Q: Which surface of the target, an ArsR family transcriptional regulator from Actinomycetes, does this nanobody cover?

Target: MFPTPPTEAIDLVTVLKALADPARLSVVTRLSDGEYHPCTPDEYGLSLHKSTLSFHFKTLREAGVTSTLVEGRNHAVRLRREDLDARFPGFMTGILAAAGSPRPTA

Starting nanobody: QVQLQESGGGLVQAGGSLRLSCAASGNPSEADLMGWYRQAPGKEREFVAAIFRRGTADYADSVKGRFTISRDNAKNTVYLQMNSLKPEDTAVYYCASSLHSYWGQGTQVTVSS

The predicted pose of the binder on its target:
Amino acid sequence: MFPTPPTEAIDLVTVLKALADPARLSVVTRLSDGEYHPCTPDEYGLSLHKSTLSFHFKTLREAGVTSTLVEGRNHAVRLRREDLDARFPGFMTGILAAAGSPRPTA
Amino acid sequence: QVQLQESGGGLVQAGGSLRLSCAASGNPSEADLMGWYRQAPGKEREFVAAIFRRGTADYADSVKGRFTISRDNAKNTVYLQMNSLKPEDTAVYYCASSLHSYWGQGTQVTVSS
């Protein structure tokens, strides 16, 4: 398992670059409950080659957006929500709201 | 199906320790990744720690070095040892089968200053 940066080392520009992709936004949106999820394409509604999906998880992990836990062949990923909130108060809340594209009411 | 029952919560002074237990019953194959989450009043539920069957573990940065997750697979039980407790650790602590979204009812931990 590759390490993810400690909270104090998370860089805003690196995070913004990591989030600037439709697939990675879909991953982050699915992880918004803060729970661990499988690292499979179906979990995120993605139809991507294995190497492309692996690149997306690597990009998010190395930016400090996600944490990946690996035991044998079992891979699980979570959003580092509490760490991102501590580093950038309000930021992840705004990203998740925008990515959810709130529907107009009446 | 997995049923989860937490125990071990209570009132403790700052700097003190508590040990939480989570007994899992039902289908043990659905308890491979077990976790602890917590929710303080008026806050969203947040990750605390998780552990795979063979002991590979992860922790939230806020609890690293103070909390230890462990498991006894023969008893189908997961533990959270909480040392150097702070008032900020006050919350309801929930046990979860993380990949299957099974949750316990929670146990209250209150840390007084």
């Amino acid at each position: 398992m590759f390490p993810t940066p400690p909270t104090e080392a998370i860089d805003l520009v690196t995070v913004l670059k990591a989030l600037a992709d439709p697939a990675r936004l879909s991953v982050v949106t699915r992880l918004s409950d803060g729970e661990y999820h499988p690292c499979t394409p179906d979990e995120y509604g993605l139809s991507l080659h294995k190497s492309t999906l692996s690149f997306h998880f690597k990009t998010l992990r190395e930016a400090g957006v996600t944490s990946t836990l690996v035991e044998g062949r079992n891979h699980a990923v979570r959003l580092r929500r509490e760490d991102l909130d501590a580093r950038f108060p309000g930021f992840m809340t705004g990203i998740l709201a925008a990515a959810g594209s709130p529907r107009p009411t009446a | 199906q997995v049923q989860l029952q937490e125990s071990g919560g209570g009132l403790v002074q700052a700097g003190g320790s508590l040990r939480l237990s989570c007994a899992a019953s039902g289908n043990p194959s659905e308890a491979d990744l077990m976790g602890w989450y917590r929710q303080a009043p008026g806050k969203e539920r947040e990750f605390v720690a998780a552990i795979f069957r063979r002991g590979t573990a992860d922790y939230a940065d806020s609890v690293k070095g103070r909390f230890t997750i462990s498991r006894d697979n023969a008893k189908n039980t997961v533990y959270l040892q909480m040392n150097s407790l702070k008032p900020e650790d006050t919350a309801v602590y929930y046990c979860a089968s993380s990949l299957h979204s099974y949750w316990g009812q929670g146990t209250q931990v209150t840390v007084s200053s």

A: It covers the target's loop from Glu35 to Pro38 and strand residues including Leu69, Glu71 and Arg78. The binder's CDR3 meets the loop, CDR2 lies along the strands, and its framework reaches Glu35 and the helical Thr7 and Asp83. Numbering runs sequentially along each chain, without an antibody scheme. All structures and binding effects here are computed judgments of a predicted interface, not measurements.

Q: What does the replacement S98L in CDR3 do?

A: It is predicted to improve binding, and this design becomes the current lead. Ser98 only grazes the target's Glu35 and Tyr36, whereas leucine rests against Tyr36, probably giving the ring a better nonpolar partner. The binder's Tyr37 and Asp58 also gain hydrogen bonds, to the target's Gly34 backbone and Ser67 respectively.

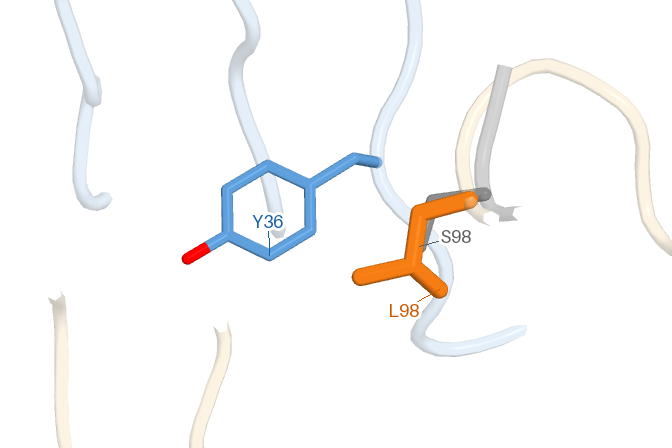
S98L beside the target's Tyr36, with the old side chain gray, the new one orange and target residues blue. Here and below, any dashes link polar atoms that lie close in one sampled model; some don't hold up in repeat predictions, and the text doesn't count them.

Q: With Leu98 kept, what about D58T in CDR2?

A: Computed binding goes down sharply. Asp58 forms a salt bridge with the target's Arg78 and hydrogen bonds with its Tyr36 and Ser67. Threonine, neutral and branched, keeps only the contact with the target's Leu69, suggesting that this polar network matters greatly.

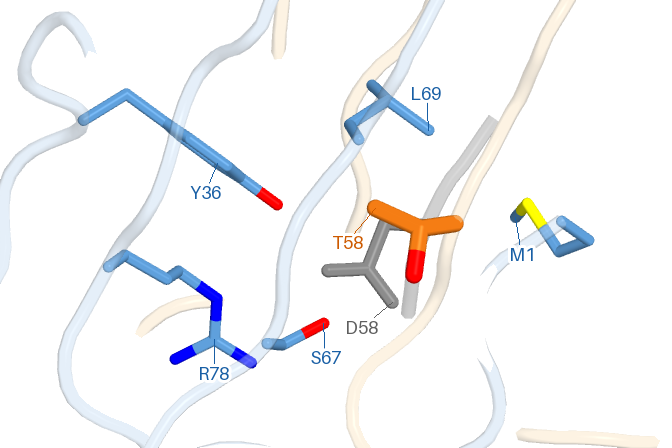
D58T with the target's Tyr36, Ser67, Leu69 and Arg78.

Q: How do F52Y, G55H and S101Y fare together?

A: The design ranks far lower. In the current lead, Phe52 lies against the target's Leu69, Val70, Glu71 and Asn74, Gly55 bonds through its backbone to Glu71, and Ser101 bonds to Glu35. Every replacement adds bulk, but the variant cannot be placed reliably, so the cause stays open.

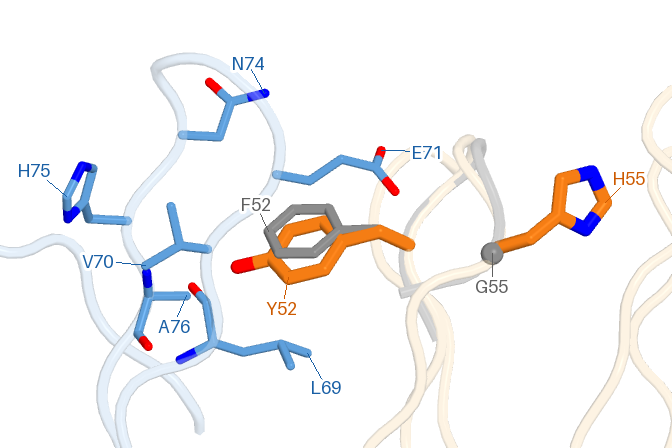
F52Y and G55H, overlaid on the earlier pose, near the target's Leu69, Val70, Glu71 and Asn74.

Q: And R53K with D58N and S101G?

A: This design is predicted to bind more weakly. Lys53 gains a backbone hydrogen bond to the target's Glu71, which Arg53 hardly reaches. Asn58 still bonds to the target's Ser67 but loses Tyr36 and the Arg78 salt bridge, and Gly101 lets go of Glu35. Either set of losses could outweigh the gain.

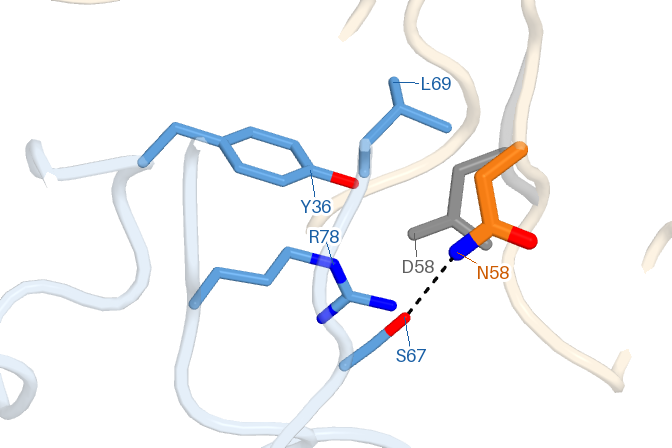
D58N among the target's Tyr36, Ser67, Leu69 and Arg78.

Q: What happens with A50L, R53L and R54D?

A: The modelled interaction gets much weaker, and no dependable arrangement emerges. In the current lead, Ala50 sits against the target's Tyr36 and Arg54 pairs with its Glu71. Leucine might crowd the ring, and aspartate might repel the glutamate in a loop stripped of both arginines, but neither effect is isolated.

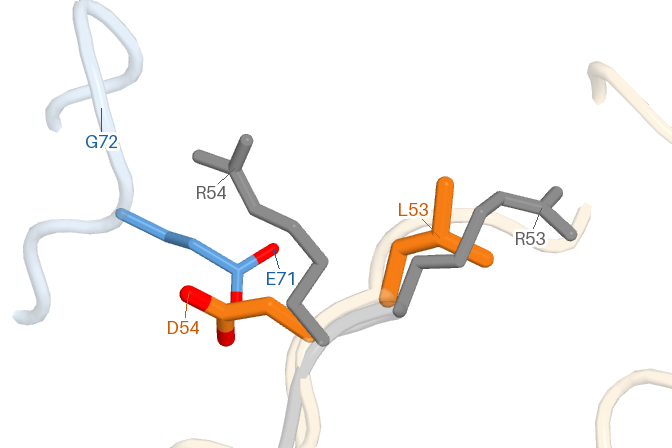
R54D and R53L, superposed on the earlier pose, beside the target's Glu71 and Gly72.

Q: What comes of F52H, R54K and T56R?

A: They are predicted to impair binding severely. Of the target residues under Phe52, His52 retains only Glu71. Lys54 loses its hold on that glutamate despite staying positive, and Arg56 merely brushes the strand where Thr56 hydrogen bonds to it. The binder shifts, and the blame cannot be divided.

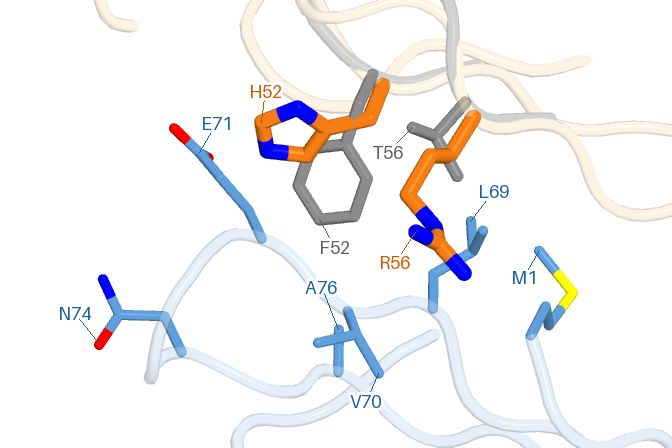
T56R and F52H near the target's Met1, Leu69, Val70 and Glu71.

Q: How does D58Y do alone?

A: It ranks far below the current lead. Tyrosine finds hydrogen bonds to the backbone of the target's Met1 and Val70 but abandons Tyr36, Ser67 and Arg78. The binder's Phe47 also leaves the target's Arg78. A large ring apparently cannot stand in for the compact carboxylate.

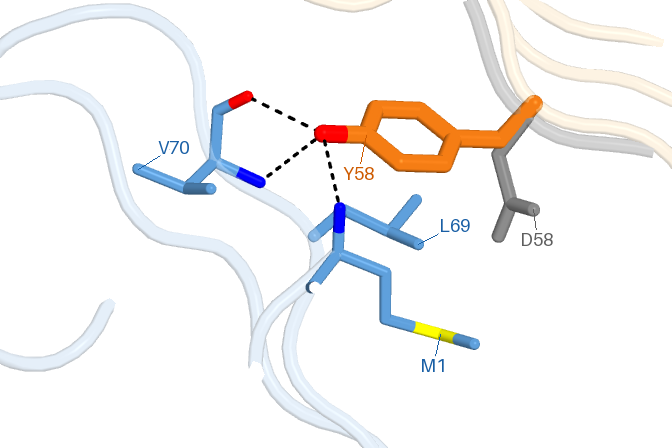
D58Y with the target's Met1, Leu69 and Val70, the old binder overlaid on the new pose.

Q: What about R54Y, D58R and L99F?

A: Computed binding falls steeply, and the binder's placement is uncertain. Arg58 would bring a positive charge toward the target's Arg78, a plausible problem given the other replacements there. However, Tyr54 also removes the charge facing the target's Glu71, and Phe99 enlarges a leucine nestled against its Tyr36, His37, Pro38 and Ala76.

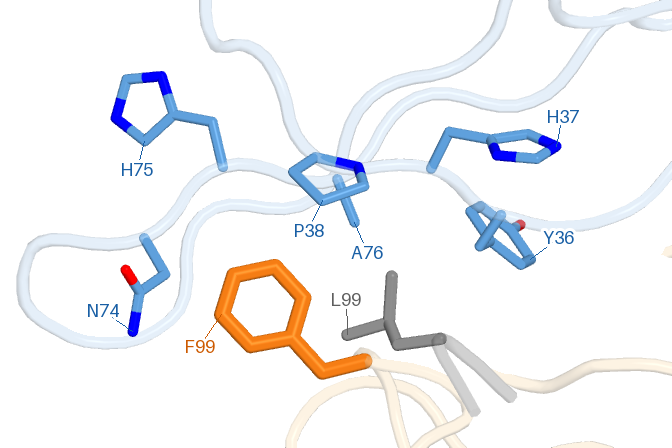
L99F near the target's Tyr36, His37, Pro38 and Ala76.

Q: And R54S combined with D58N and S101G?

A: The design is predicted to bind much more weakly. Ser54 swaps the salt bridge to the target's Glu71 for a hydrogen bond, and Gly101 releases Glu35. Asn58 keeps its bonds to the target's Tyr36 and Ser67 but cannot pair charges with Arg78. Neighboring CDR2 contacts also fall away, so several losses may add up.

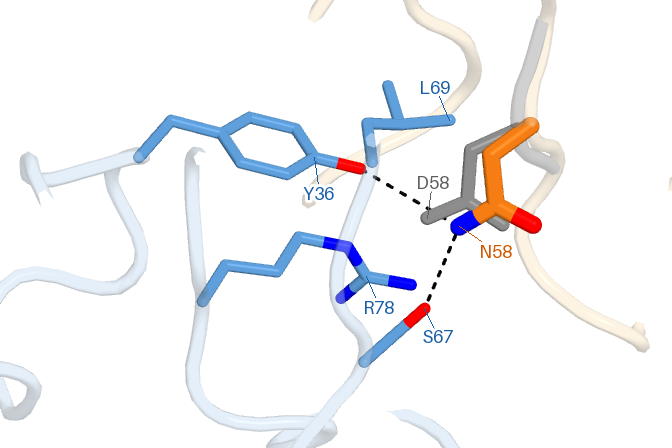
D58N facing the target's Tyr36, Ser67, Leu69 and Arg78.

Q: What does S101T in CDR3 do?

A: The modelled interaction gets weaker. Ser101 hydrogen bonds to the target's Glu35, which threonine scarcely contacts. Both carry a hydroxyl, so the added methyl probably makes it harder to aim that group at the carboxylate.

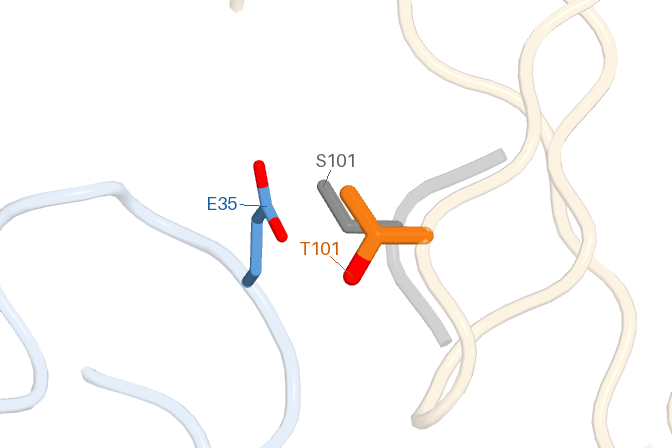
S101T beside the target's Glu35.

Q: How about R54N?

A: Computed binding is essentially unchanged, and the current lead stays. Asparagine keeps the backbone hydrogen bond and close contact with the target's Glu71, while the salt bridge and some neighboring CDR2 contacts disappear. That charge pair seems dispensable, perhaps because water competes for it.

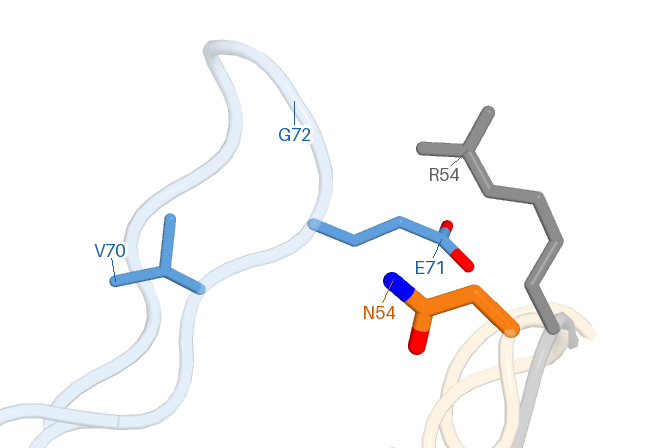
R54N with the target's Val70, Glu71 and Gly72.

Q: What is the effect of L99W?

A: It ranks lower. Tryptophan still meets the target's His37, Pro38 and Ala76, but loses the contact leucine makes with Tyr36. The binder's Phe52 also leaves the target's Val70. The broad ring seems to fit this spot less well.

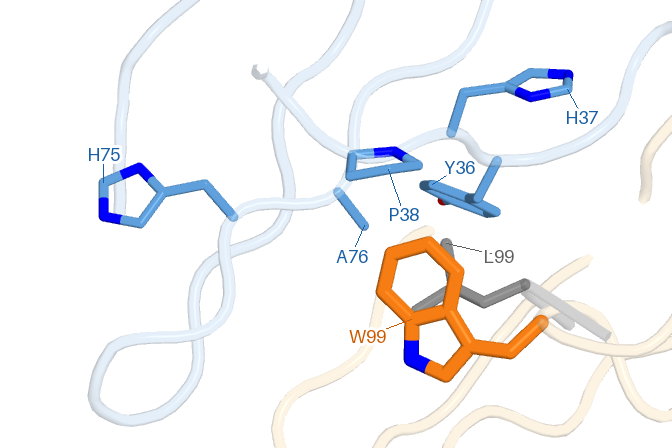
L99W among the target's Tyr36, His37, Pro38 and Ala76.

Q: What about A50W, L98Y and L99Y together?

A: These replacements are predicted to impair binding heavily. In the current lead, all three positions touch the target's Tyr36 with aliphatic side chains. Large rings could overcrowd it, though without a trustworthy structure that remains a guess.

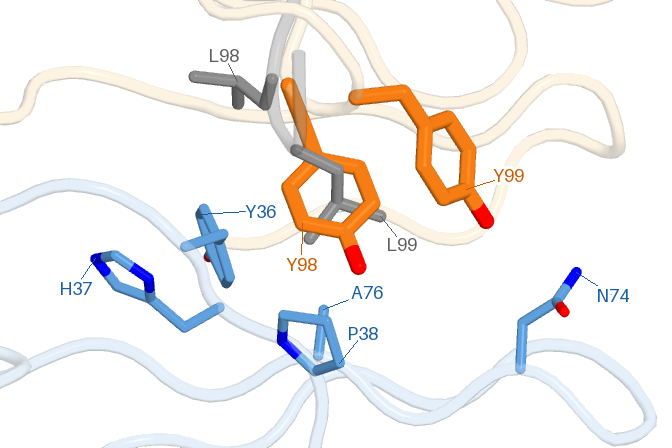
L99Y and L98Y, laid over the earlier pose, near the target's Tyr36, His37 and Pro38.

Q: And G55M?

A: It ranks about level with the current lead, which is retained. Methionine keeps glycine's backbone hydrogen bond to the target's Glu71 and adds no contact. There appears to be room for a flexible side chain, but little for it to do.

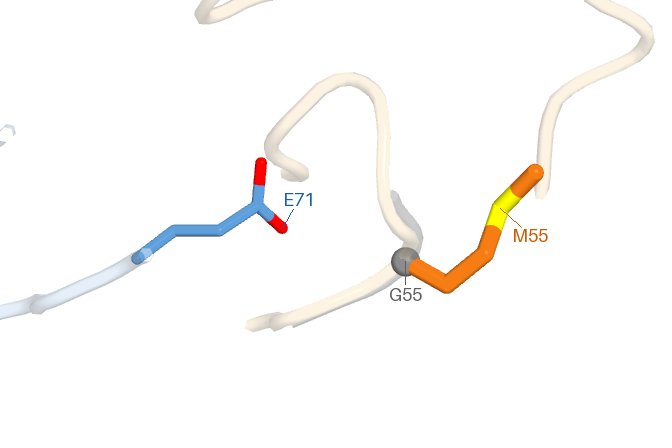
G55M next to the target's Glu71.

Q: How do F52Y, T56L and L99V fare?

A: Computed binding drops a long way. Tyr52 preserves the phenylalanine's contacts and adds a hydrogen bond to the target's Asn74 backbone. Leu56 loses threonine's bonds to the target's Glu71, and the shorter Val99 touches only Tyr36. Those losses look the likelier causes, though neither is tested alone.

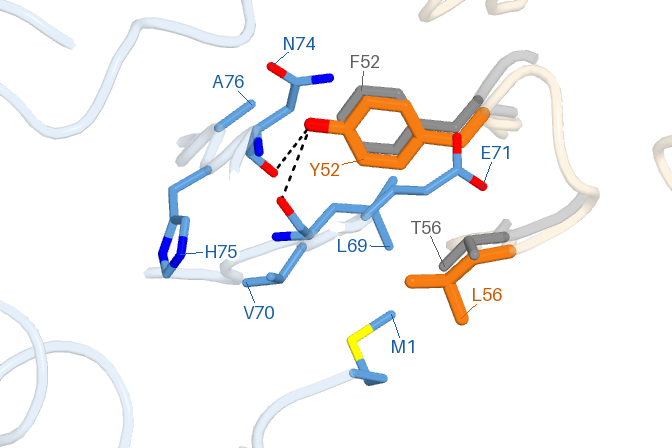
F52Y and T56L along the target's Leu69, Val70, Glu71 and Asn74.

Q: What does G55T do?

A: The modelled interaction becomes far weaker. The backbone bond from position 55 to the target's Glu71 disappears, as does Arg54's, and the binder's Phe52 leaves the target's Leu69. Since methionine is tolerated, threonine's branching close to the backbone may be distorting the loop.

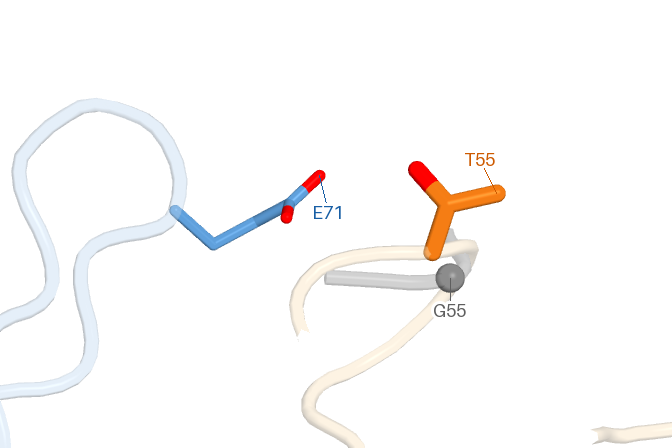
G55T near the target's Glu71.

Q: What happens with D32R in CDR1, plus F52N and T56A?

A: This design is predicted to bind more tightly and becomes the current lead. Asp32 has no stable contact in the previous lead, whereas Arg32 lies against the target's Glu71, where positive charge plausibly suits better. Asn52 trades the ring's broad contact for a hydrogen bond to the target's Val70 backbone, and Ala56 gives up the Glu71 bonds, only skimming Leu69. The binder's Leu33 now meets that leucine, while Arg54 and Gly55 lose their backbone bonds to the target's Glu71. No single replacement can take the credit.

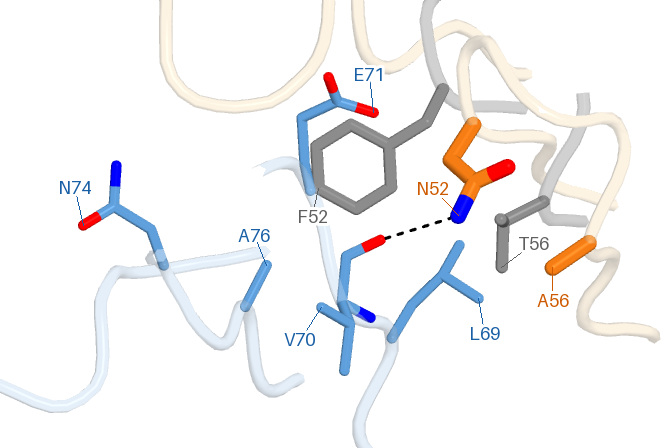
F52N and T56A beside the target's Leu69, Val70, Glu71 and Asn74.

Q: Which design is best overall?

A: The one carrying S98L, D32R, F52N and T56A, which ranks far above the start and has a confidently predicted interface.

Its sequence: QVQLQESGGGLVQAGGSLRLSCAASGNPSEARLMGWYRQAPGKEREFVAAINRRGAADYADSVKGRFTISRDNAKNTVYLQMNSLKPEDTAVYYCASLLHSYWGQGTQVTVSS

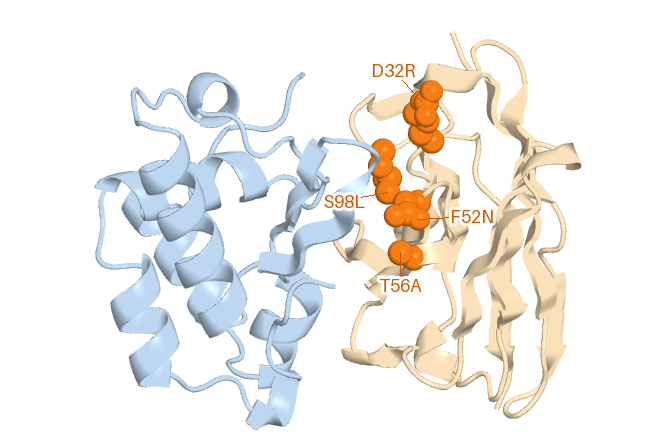
The final complex, with the target pale blue, the binder pale orange and side chains that differ from the start as orange spheres.

Q: What does this target want from a binder?

A: The predictions favor aliphatic side chains around the target's Tyr36: the binder's Ala50, Leu98 and Leu99, backed by framework Phe47. They favor aspartate at binder position 58, linking the target's Arg78, Tyr36 and Ser67, and serine at 101 for its Glu35, which the binder's Arg45 and Trp103 also engage.

The strand around the target's Glu71 accepts more than one arrangement. The binder's Arg32, Asn52 and Ala56 are favored as a set, and its Arg54 salt bridge appears optional. The predictions argue against giving up the carboxylate at 58, threonine at 55 or 101, tryptophan at 99, and several bulky rings at once around the target's Tyr36.